# Designing a nanobody against Immunity protein 30 domain-containing protein

The target, Immunity protein 30 domain-containing protein: MFTDTLSSFLEKLASEEDLDEWYLSTFIDENIYSLSPTEAFEFSSHVIKLIKEKAPPDYTYELLSILLALQRQSNTTQIPETLKNSLNLFDDLIKKNPEKYVLNLAHELAQNYRIKL

The starting nanobody (both chains are numbered sequentially, with no antibody scheme): QVQLQESGGGLVQAGGSLRLSCTASGRTFSIYDMGWFRQAPGKEREFVATVLGFRGSTDYADSVKGRFTISRDNAKNTVYLQMNSLKPEDTAVYYCAAWNIWSTSPRDEPDYWGQGTQVTVSS

This is the structural model for those sequences.
């Protein structure tokens, strides 16, 4: 299922193998754009939990990109329950790593969820 | 299938030191939280230490803080527990444990357990 597929994606990122430069975009194309809006919304909740509890700095780009793809595929501005309990998530990510890509992704996600930064 | 194998247990005098190892096989463990529990005779299994998979942050039970150090070597899929200033009350079977990425150490129950290794601290 998606959670097993995401676990395998992250294990491969962590394995130090030389990955194709398209590895993230291929994962998104194959595993996210085929989801129903309902599935994408539910899987957004899982990814938010993972980011909140586990995300290392080294994978912030990949996880935020995956979350953004899921949020867009869900075709809703509704906030998943796991995010309602942690509305400071995006502010905390920016505070920990104020790189431009973190600012851009976190800002776009917050806008899509209607969360003020 | 995931397998965890402990080694390094044994008999040591109080005040001594011992280093436990736990090697994981079957998959890459660098993103999983890993840790140690122990069970003394007649007592419940208790948390000892954990090292987080992604960040490498560590946490310890109060009873071992300052005496035990957990570390990991991701290239070898191995986690270590360095035990210093050992006391008779540290006598227990020590179990290696691992949490998948959907579980959080030490709050959640581990997803994988080793067989255990006996540590005996004599007075």
């Amino acid at each position: 299922m998606f959670t097993d597929t995401l676990s395998s994606f992250l294990e491969k990122l962590a394995s130090e193998e030389d990955l194709d430069e398209w590895y993230l975009s291929t994962f998104i194309d194959e595993n996210i754009y085929s989801l129903s809006p309902t599935e994408a919304f539910e899987f957004s909740s899982h990814v938010i939990k993972l980011i909140k509890e586990k995300a290392p700095p080294d994978y912030t780009y990949e996880l935020l990109s995956i979350l953004l793809a899921l949020q867009r595929q869900s075709n809703t501005t509704q906030i998943p329950e796991t995010l309602k309990n942690s509305l400071n998530l995006f502010d905390d990510l920016i505070k920990k790593n104020p790189e431009k890509y973190v600012l851009n992704l976190a800002h776009e996600l917050a806008q899509n969820y209607r969360i003020k930064l | 299938q995931v397998q965890l194998q402990e080694s390094g247990g044994g008999l040591v005098q109080a005040g001594g030191s011992l280093r436990l190892s736990c090697t994981a096989s079957g998959r890459t463990f660098s993103i999983y939280d890993m840790g140690w529990f122990r069970q003394a005779p007649g007592k419940e299994r208790e948390f000892v230490a954990t090292v987080l998979g992604f960040r490498g942050s560590t946490d310890y039970a109060d009873s071992v803080k300052g005496r035990f150090t957990i570390s990991r070597d991701n290239a070898k899929n191995t986690v270590y527990l360095q035990m210093n200033s050992l006391k008779p009350e540290d006598t227990a079977v020590y179990y290696c444990a691992a949490w998948n990425i959907w579980s959080t150490s030490p709050r959640d129950e581990p997803d994988y357990w080793g067989q255990g290794t006996q540590v005996t601290v004599s007075s």

All structures and outcomes here are computed, not measured, and come from assessing the interface in predicted complexes.

## The loops facing target Glu11 and Lys54

What does F54N/N100Q/I101E/S103W do to the starting nanobody, our first baseline? It brings a large predicted loss, and the binder can no longer be placed with confidence. In the baseline, binder Phe54 rests against target Lys54, Pro56 and Tyr59, and Ile101 against target Ser7 and Leu50. Binder Asn100 grazes target Lys54, with which Ser103 makes a backbone hydrogen bond. Making two hydrophobic side chains polar may be costly, but the four swaps cannot be judged separately. As with any design that ranks lower, none is carried forward.

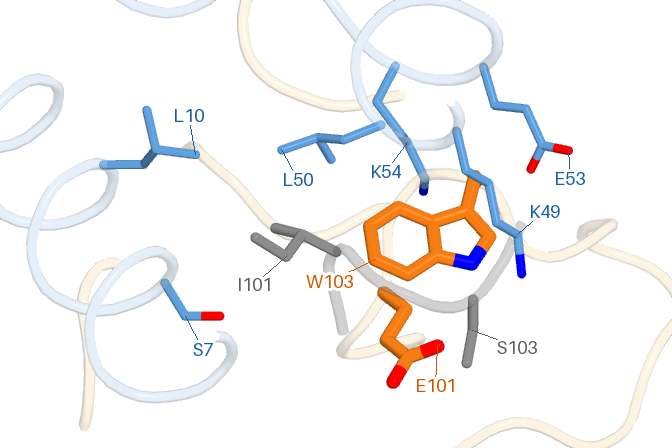
S103W and I101E on the baseline pose near target Ser7, Leu50 and Lys54, with old side chains gray, new ones orange and target residues blue. In every panel, a dashed line is a polar contact in that particular model; the description keeps to bonds found in a majority of the models.

How does R27E, in the binder's CDR1 loop, fare? It ranks far lower. Binder Arg27 forms a salt bridge with target Glu11, and the swap would set one negative charge against another. That repulsion probably explains why no reliable pose emerges.

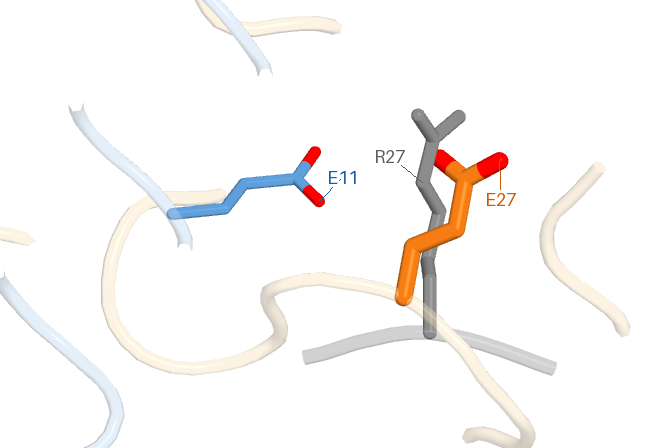
R27E laid onto the baseline pose beside target Glu11.

What happens with S103Y in CDR3? The swap is predicted to be very harmful. Binder Ser103 has a backbone hydrogen bond with target Lys54, whereas the tyrosine design has no dependable placement. A backbone bond still needs the loop to approach closely, and a bulky ring may prevent that.

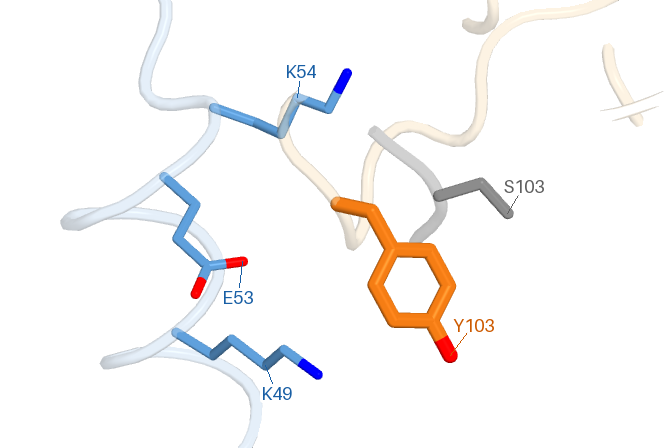
S103Y with target Lys49, Glu53 and Lys54.

And W102Y, one position earlier? This is a large predicted loss. Binder Trp102 lies against target Thr3, Leu6, His46 and Leu50 and hydrogen bonds to Ser7. With tyrosine, the pose becomes uncertain. The side chain is still aromatic, but it ends in a hydroxyl that may sit poorly among the target's leucines.

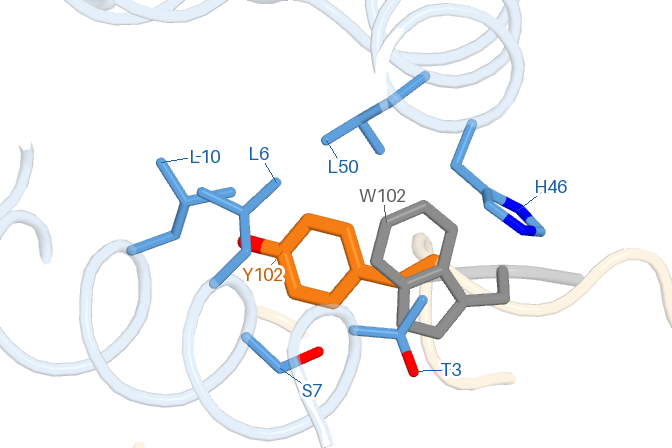
W102Y on the baseline pose among target Thr3, Leu6, Ser7, His46 and Leu50.

Where does S30T/I31L/D33T/S103T rank? Far lower than the baseline, with no convincing complex. Before the swaps, binder Ser30 brushes target Ala14, Ile31 leans on target Leu10 and Glu11, and Asp33 and Ser103 both engage target Lys54. Three swaps are chemically mild, while D33T removes the charge needed for a salt bridge. That makes it a reasonable suspect, though it is never tested alone.

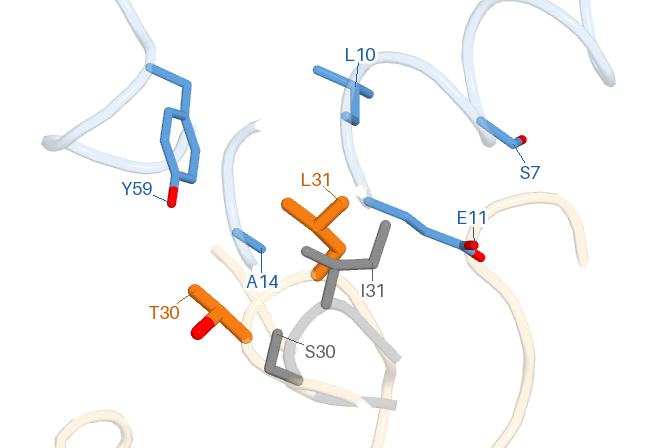
I31L and S30T with target Leu10, Glu11 and Ala14.

What comes of S30N/I31T/R55G/W102F? A predicted gain, and all four swaps enter the baseline. The pose shifts, and binder Phe102 keeps tryptophan's packing partners, adds target Phe2 and Val47, and makes a backbone hydrogen bond with Lys49, though the bond to Ser7 goes. A wholly nonpolar ring may fit better against these helices. Binder Asn30 and Thr31 both hydrogen bond with target Glu11, while Gly55 gives up arginine's contact with target Pro57.

Unchanged residues find new partners too. Binder Tyr32 moves its hydrogen bond from target Glu11 to Asp4, and Asn100 gains packing against target Thr3 and a backbone hydrogen bond with Lys54. The credit belongs to the combination, since no design isolates any one swap.

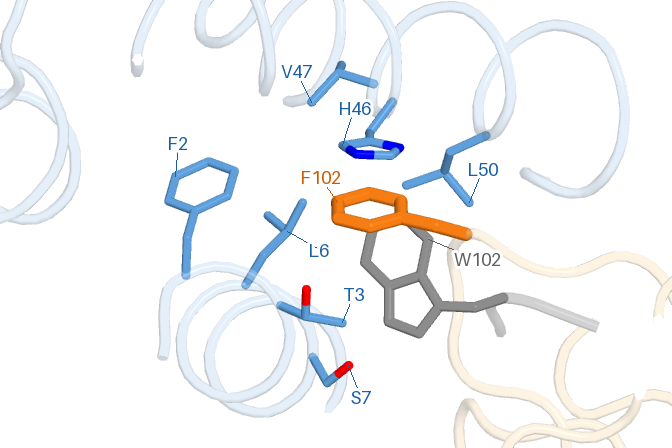
W102F among target Phe2, Thr3, Leu6, His46, Val47 and Leu50.

## CDR1 and CDR3 along the target's helices

How does this baseline respond to R27G/I101D/F102R/S103T? With a large predicted loss and no trustworthy pose. Binder Arg27 now only skims target Asp4 and Ser8, and Ser103 still bonds with target Lys54. Binder Ile101 and Phe102 both cover target Leu6 and Leu50. Burying charges against leucines means stripping away their water with little in return, so the swaps at 101 and 102 are the likeliest causes.

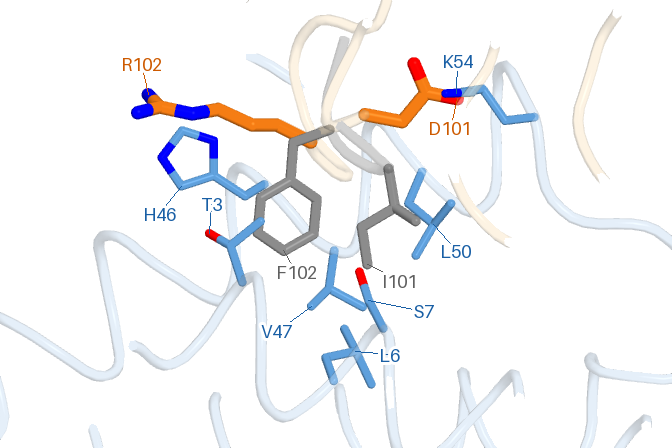
F102R and I101D on the baseline pose near target Leu6, His46, Val47 and Leu50.

What is the effect of F29Y/T31Q/N100A/D108L? The set is predicted to be very harmful. In the baseline, binder Thr31 hydrogen bonds with target Glu11, which Phe29 just reaches. Binder Asn100 contacts target Thr3 and Lys54, and Asp108 forms a salt bridge with target Lys49. Leucine cannot keep that bridge, and glutamine changes the reach of position 31, so several disturbed contacts may together leave the pose unresolved.

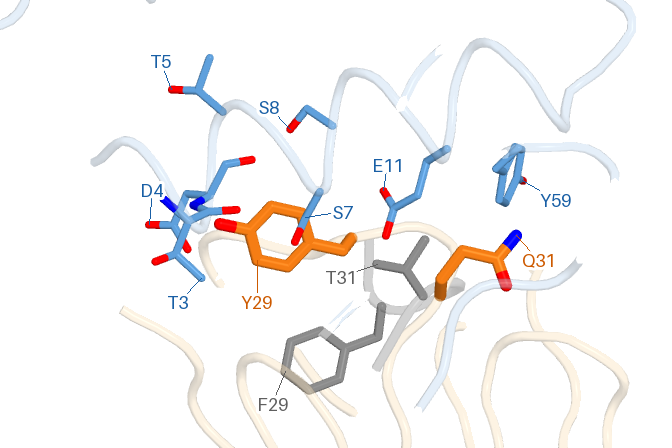
T31Q and F29Y on the baseline pose near target Asp4, Ser7, Ser8 and Glu11.

How does T28A/I101V/F102V/D108E compare? It ranks far lower and finds no clear position on the target. Binder Thr28 has only a glancing contact with target Glu11, and D108E preserves the charge facing target Lys49. The valines are hydrophobic but shorter than the side chains they replace, and may leave gaps over target Leu6 and Leu50.

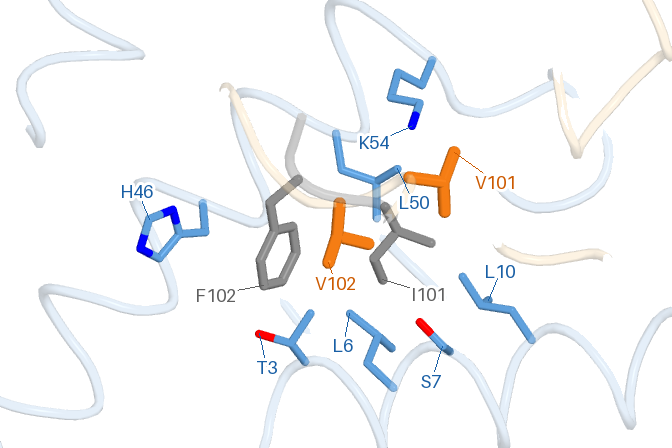
F102V and I101V on the baseline pose near target Leu6, Ser7, His46 and Leu50.

What about T28E alone? It gives a large predicted loss, leaving the binder's placement in doubt. The faint contact between binder Thr28 and target Glu11 hardly accounts for so much. Charge might, because the swap brings an acidic side chain toward a helix that already carries target Asp4 and Glu11.

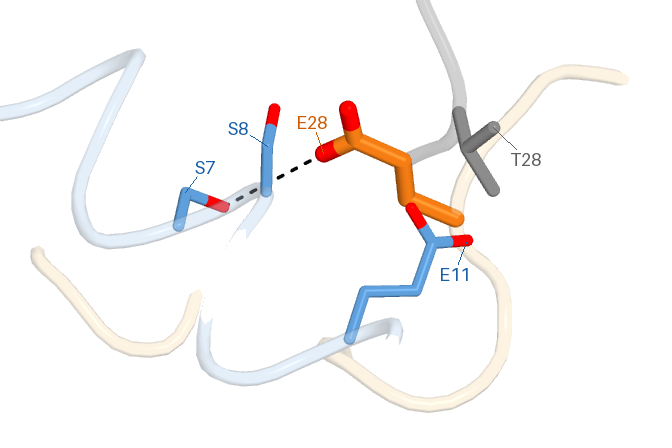
T28E with target Ser7, Ser8 and Glu11.

Which way does T31N/Y32F/I101V/T104G move the design? It ranks much lower, and no firm pose is predicted. Binder Thr31, Tyr32 and Thr104 hydrogen bond with target Glu11, Asp4 and Glu53 respectively, and each loses its hydroxyl here. Valine also trims the side chain that meets target Leu6, Ser7 and Leu50. These modest changes may add up.

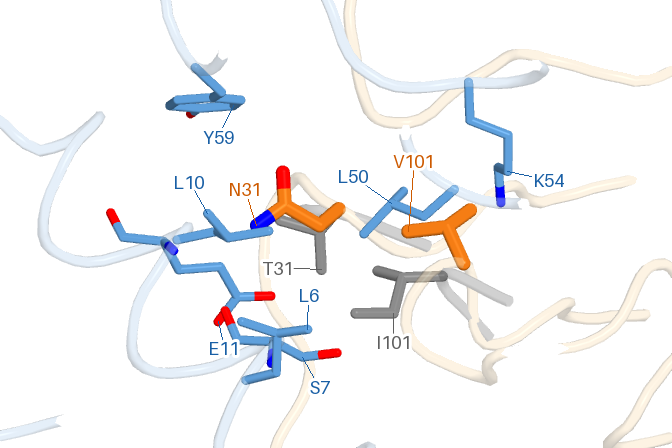
I101V and T31N on the baseline pose near target Leu6, Ser7, Glu11 and Leu50.

What follows from F29Y/T31H/Y32H/F102S? These swaps are predicted to be very harmful, with no credible complex. Serine is too small and polar to cover the target patch around Leu6, Val47 and Leu50 as binder Phe102 does. The CDR1 swaps also alter residues facing target Asp4 and Glu11, so either loop could be responsible.

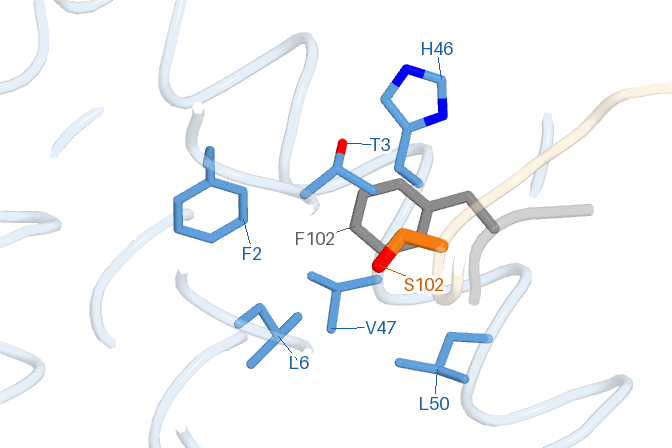
F102S on the baseline pose among target Phe2, Leu6, His46, Val47 and Leu50.

## CDR2 and the middle of CDR3

What does F54Y do in CDR2? It produces a large predicted loss. Binder Phe54 nestles against target Lys54, Pro56 and Tyr59, and one added hydroxyl is enough to make the pose unreliable. The ring's tip may have no spare room, or no partner for a polar group.

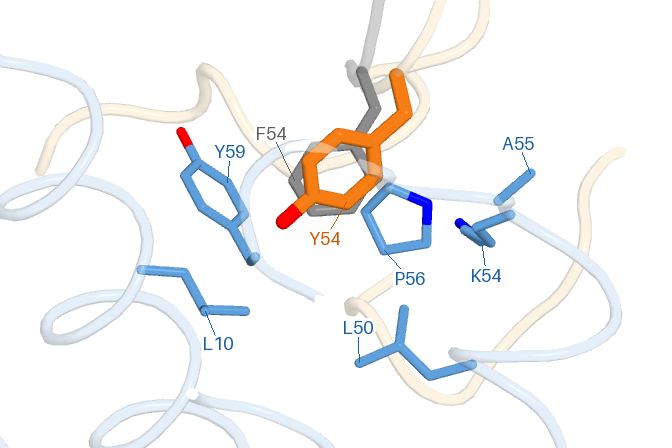
F54Y with target Lys54, Ala55, Pro56 and Tyr59.

How does the same swap fare within L52Y/F54Y/S103K/T104D? This design also ranks far lower and cannot be placed securely. Binder Leu52 has no lasting target contact, while Ser103 and Thr104 bond with target Lys54 and Glu53. The swaps would put lysine near lysine and aspartate near glutamate. Repulsion is plausible, although F54Y alone already suffices for a large loss.

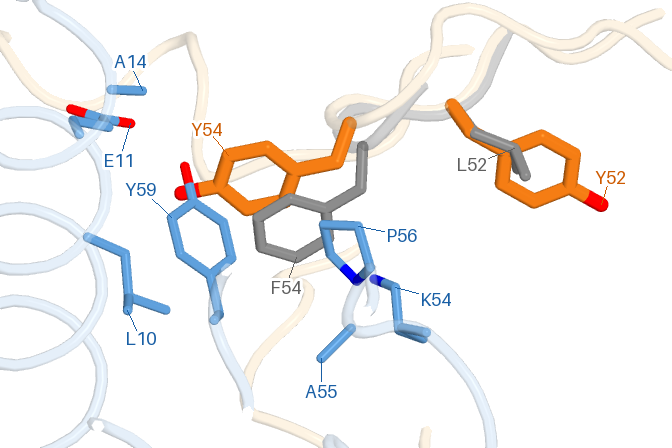
F54Y and L52Y on the baseline pose near target Leu10, Lys54, Pro56 and Tyr59.

Where does F102Y leave the design? It ranks lower. The binder adopts a different pose, with Tyr102 against target Ser25, Tyr61 and Ser65, in place of the patch that Phe102 covers. Tyrosine at 102 has now ranked below both tryptophan and phenylalanine, which suggests that the original patch accepts a ring but not a hydroxyl at its tip.

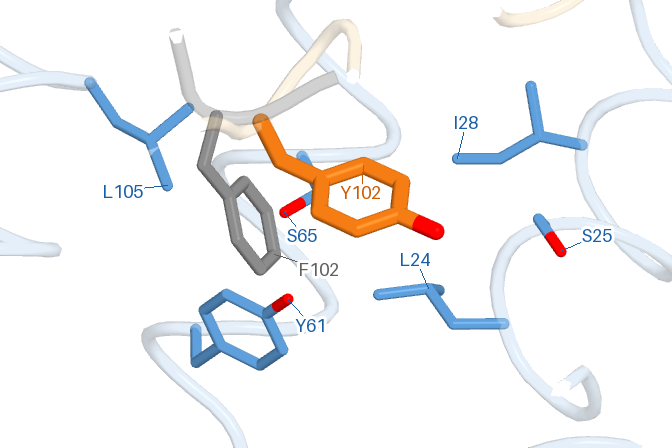
F102Y near target Ser25, Tyr61 and Ser65, with the old binder laid onto the new pose.

What is predicted for F29N/I101W/S103Q/T104Q? A large loss, with no well-defined pose. Binder Phe29 touches target Glu11 only lightly. The three CDR3 swaps all add bulk, at 101 against target Leu6, Ser7 and Leu50, and at 103 and 104 beside target Lys54 and Glu53. Crowding is one possible explanation.

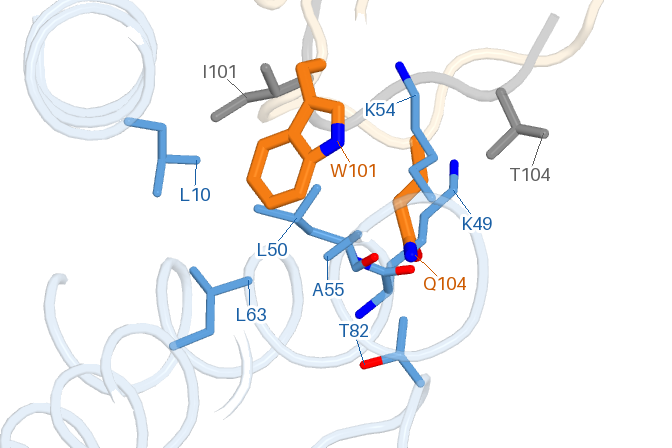
I101W and T104Q on the baseline pose near target Leu10, Lys49, Leu50 and Lys54.

## CDR1 and the aromatic contacts

How does T28V compare with the baseline? It is predicted to be helpful and is carried forward. Binder Thr28 grazes target Glu11, while Val28 makes no consistent target contact at all. Its neighbor Phe29, however, now settles against target Asp4, Ser7 and Ser8, and binder Thr31 loses its hydrogen bonds with target Glu11.

The effect seems indirect. Valine keeps threonine's branched shape but replaces the hydroxyl with a methyl group, and it brings none of the charge of T28E. It may favor a loop shape that lays the Phe29 ring along the target helix.

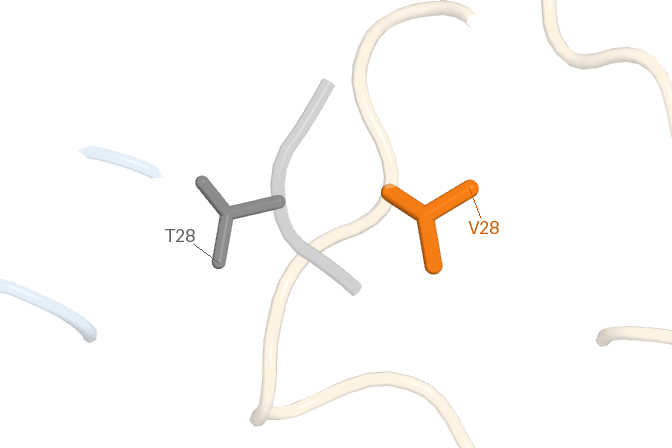
T28V, with the old binder laid onto the new pose and no target residue close enough to draw.

What does F29Y/N30D/F54Q/F102I do to this baseline? It causes a large predicted loss, and the pose is no longer dependable. Binder Asn30 hydrogen bonds with target Glu11, which aspartate would tend to repel, and tyrosine adds a hydroxyl to the newly packed Phe29. The other swaps remove the rings lying against target Pro56 and Tyr59 and against Leu6 and Leu50. Any of these could contribute.

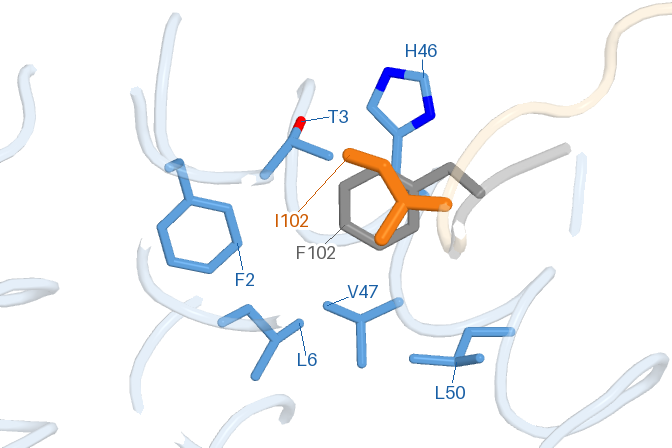
F102I on the baseline pose among target Phe2, Leu6, His46, Val47 and Leu50.

How does F29Y/Y32N/F102D/R107Q rank? Far lower, without a reliable placement. Aspartate at binder position 102 would put a charge on the target's hydrophobic patch, a likely problem. Glutamine cannot keep binder Arg107's salt bridge with target Glu53, although it removes a like charge near target Lys49. The CDR1 swaps may also disturb Phe29's packing and Tyr32's hydrogen bond with target Asp4.

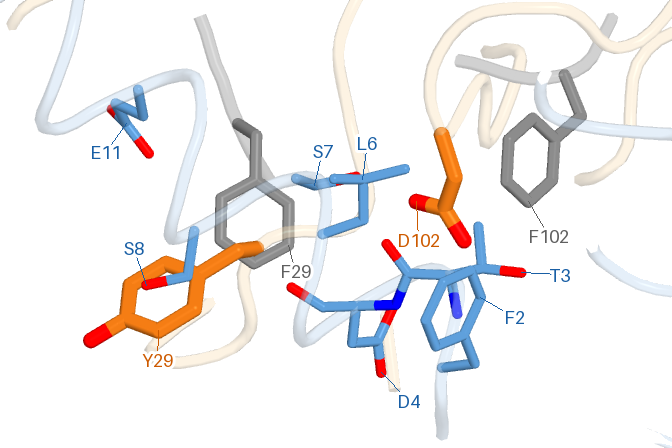
F102D and F29Y on the baseline pose near target Phe2, Asp4, Leu6, Ser7 and Glu11.

## What this target wants from a binder

The best design carries T28V/S30N/I31T/R55G/W102F. It ranks far higher than the starting nanobody, and its interface is predicted with moderate confidence.

Its sequence: QVQLQESGGGLVQAGGSLRLSCTASGRVFNTYDMGWFRQAPGKEREFVATVLGFGGSTDYADSVKGRFTISRDNAKNTVYLQMNSLKPEDTAVYYCAAWNIFSTSPRDEPDYWGQGTQVTVSS

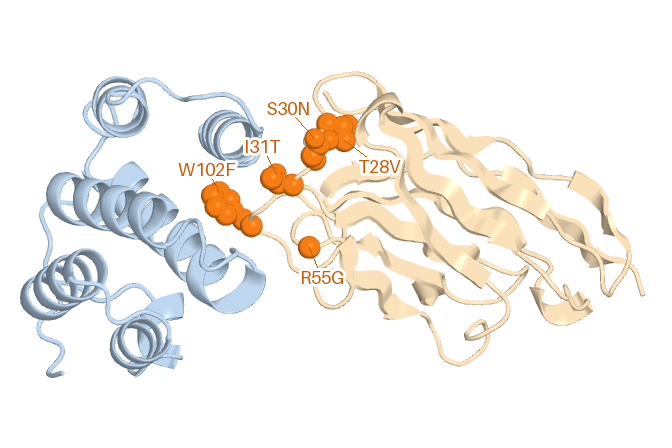
The whole final complex, with the target pale blue, the binder pale orange and side chains that differ from the start as orange spheres.

The predictions favor a hydrophobic center, with binder Ile101 and Phe102 over target Leu6 and Leu50. Two more binder rings contribute: Phe54 against target Lys54, Pro56 and Tyr59, and Phe29 along the target's first helix, apparently helped by valine at 28.

Around these, they favor matched polar partners. Binder Asn30, Tyr32 and Thr104 hydrogen bond with target Glu11, Asp4 and Glu53 respectively. Binder Asp33, Arg107 and Asp108 form salt bridges with target Lys54, Glu53 and Lys49, while Asn100 and the small Ser103 make backbone hydrogen bonds with target Lys54. Most of these positions, like 29 and 101, are swapped only in groups, so their individual needs are less certain.

The single swaps argue most clearly against tyrosine at binder positions 54, 102 and 103, and against glutamate at 27 or 28, near the target's acidic helix. More tentatively, the predictions also disfavor charged or smaller side chains at 101 and 102.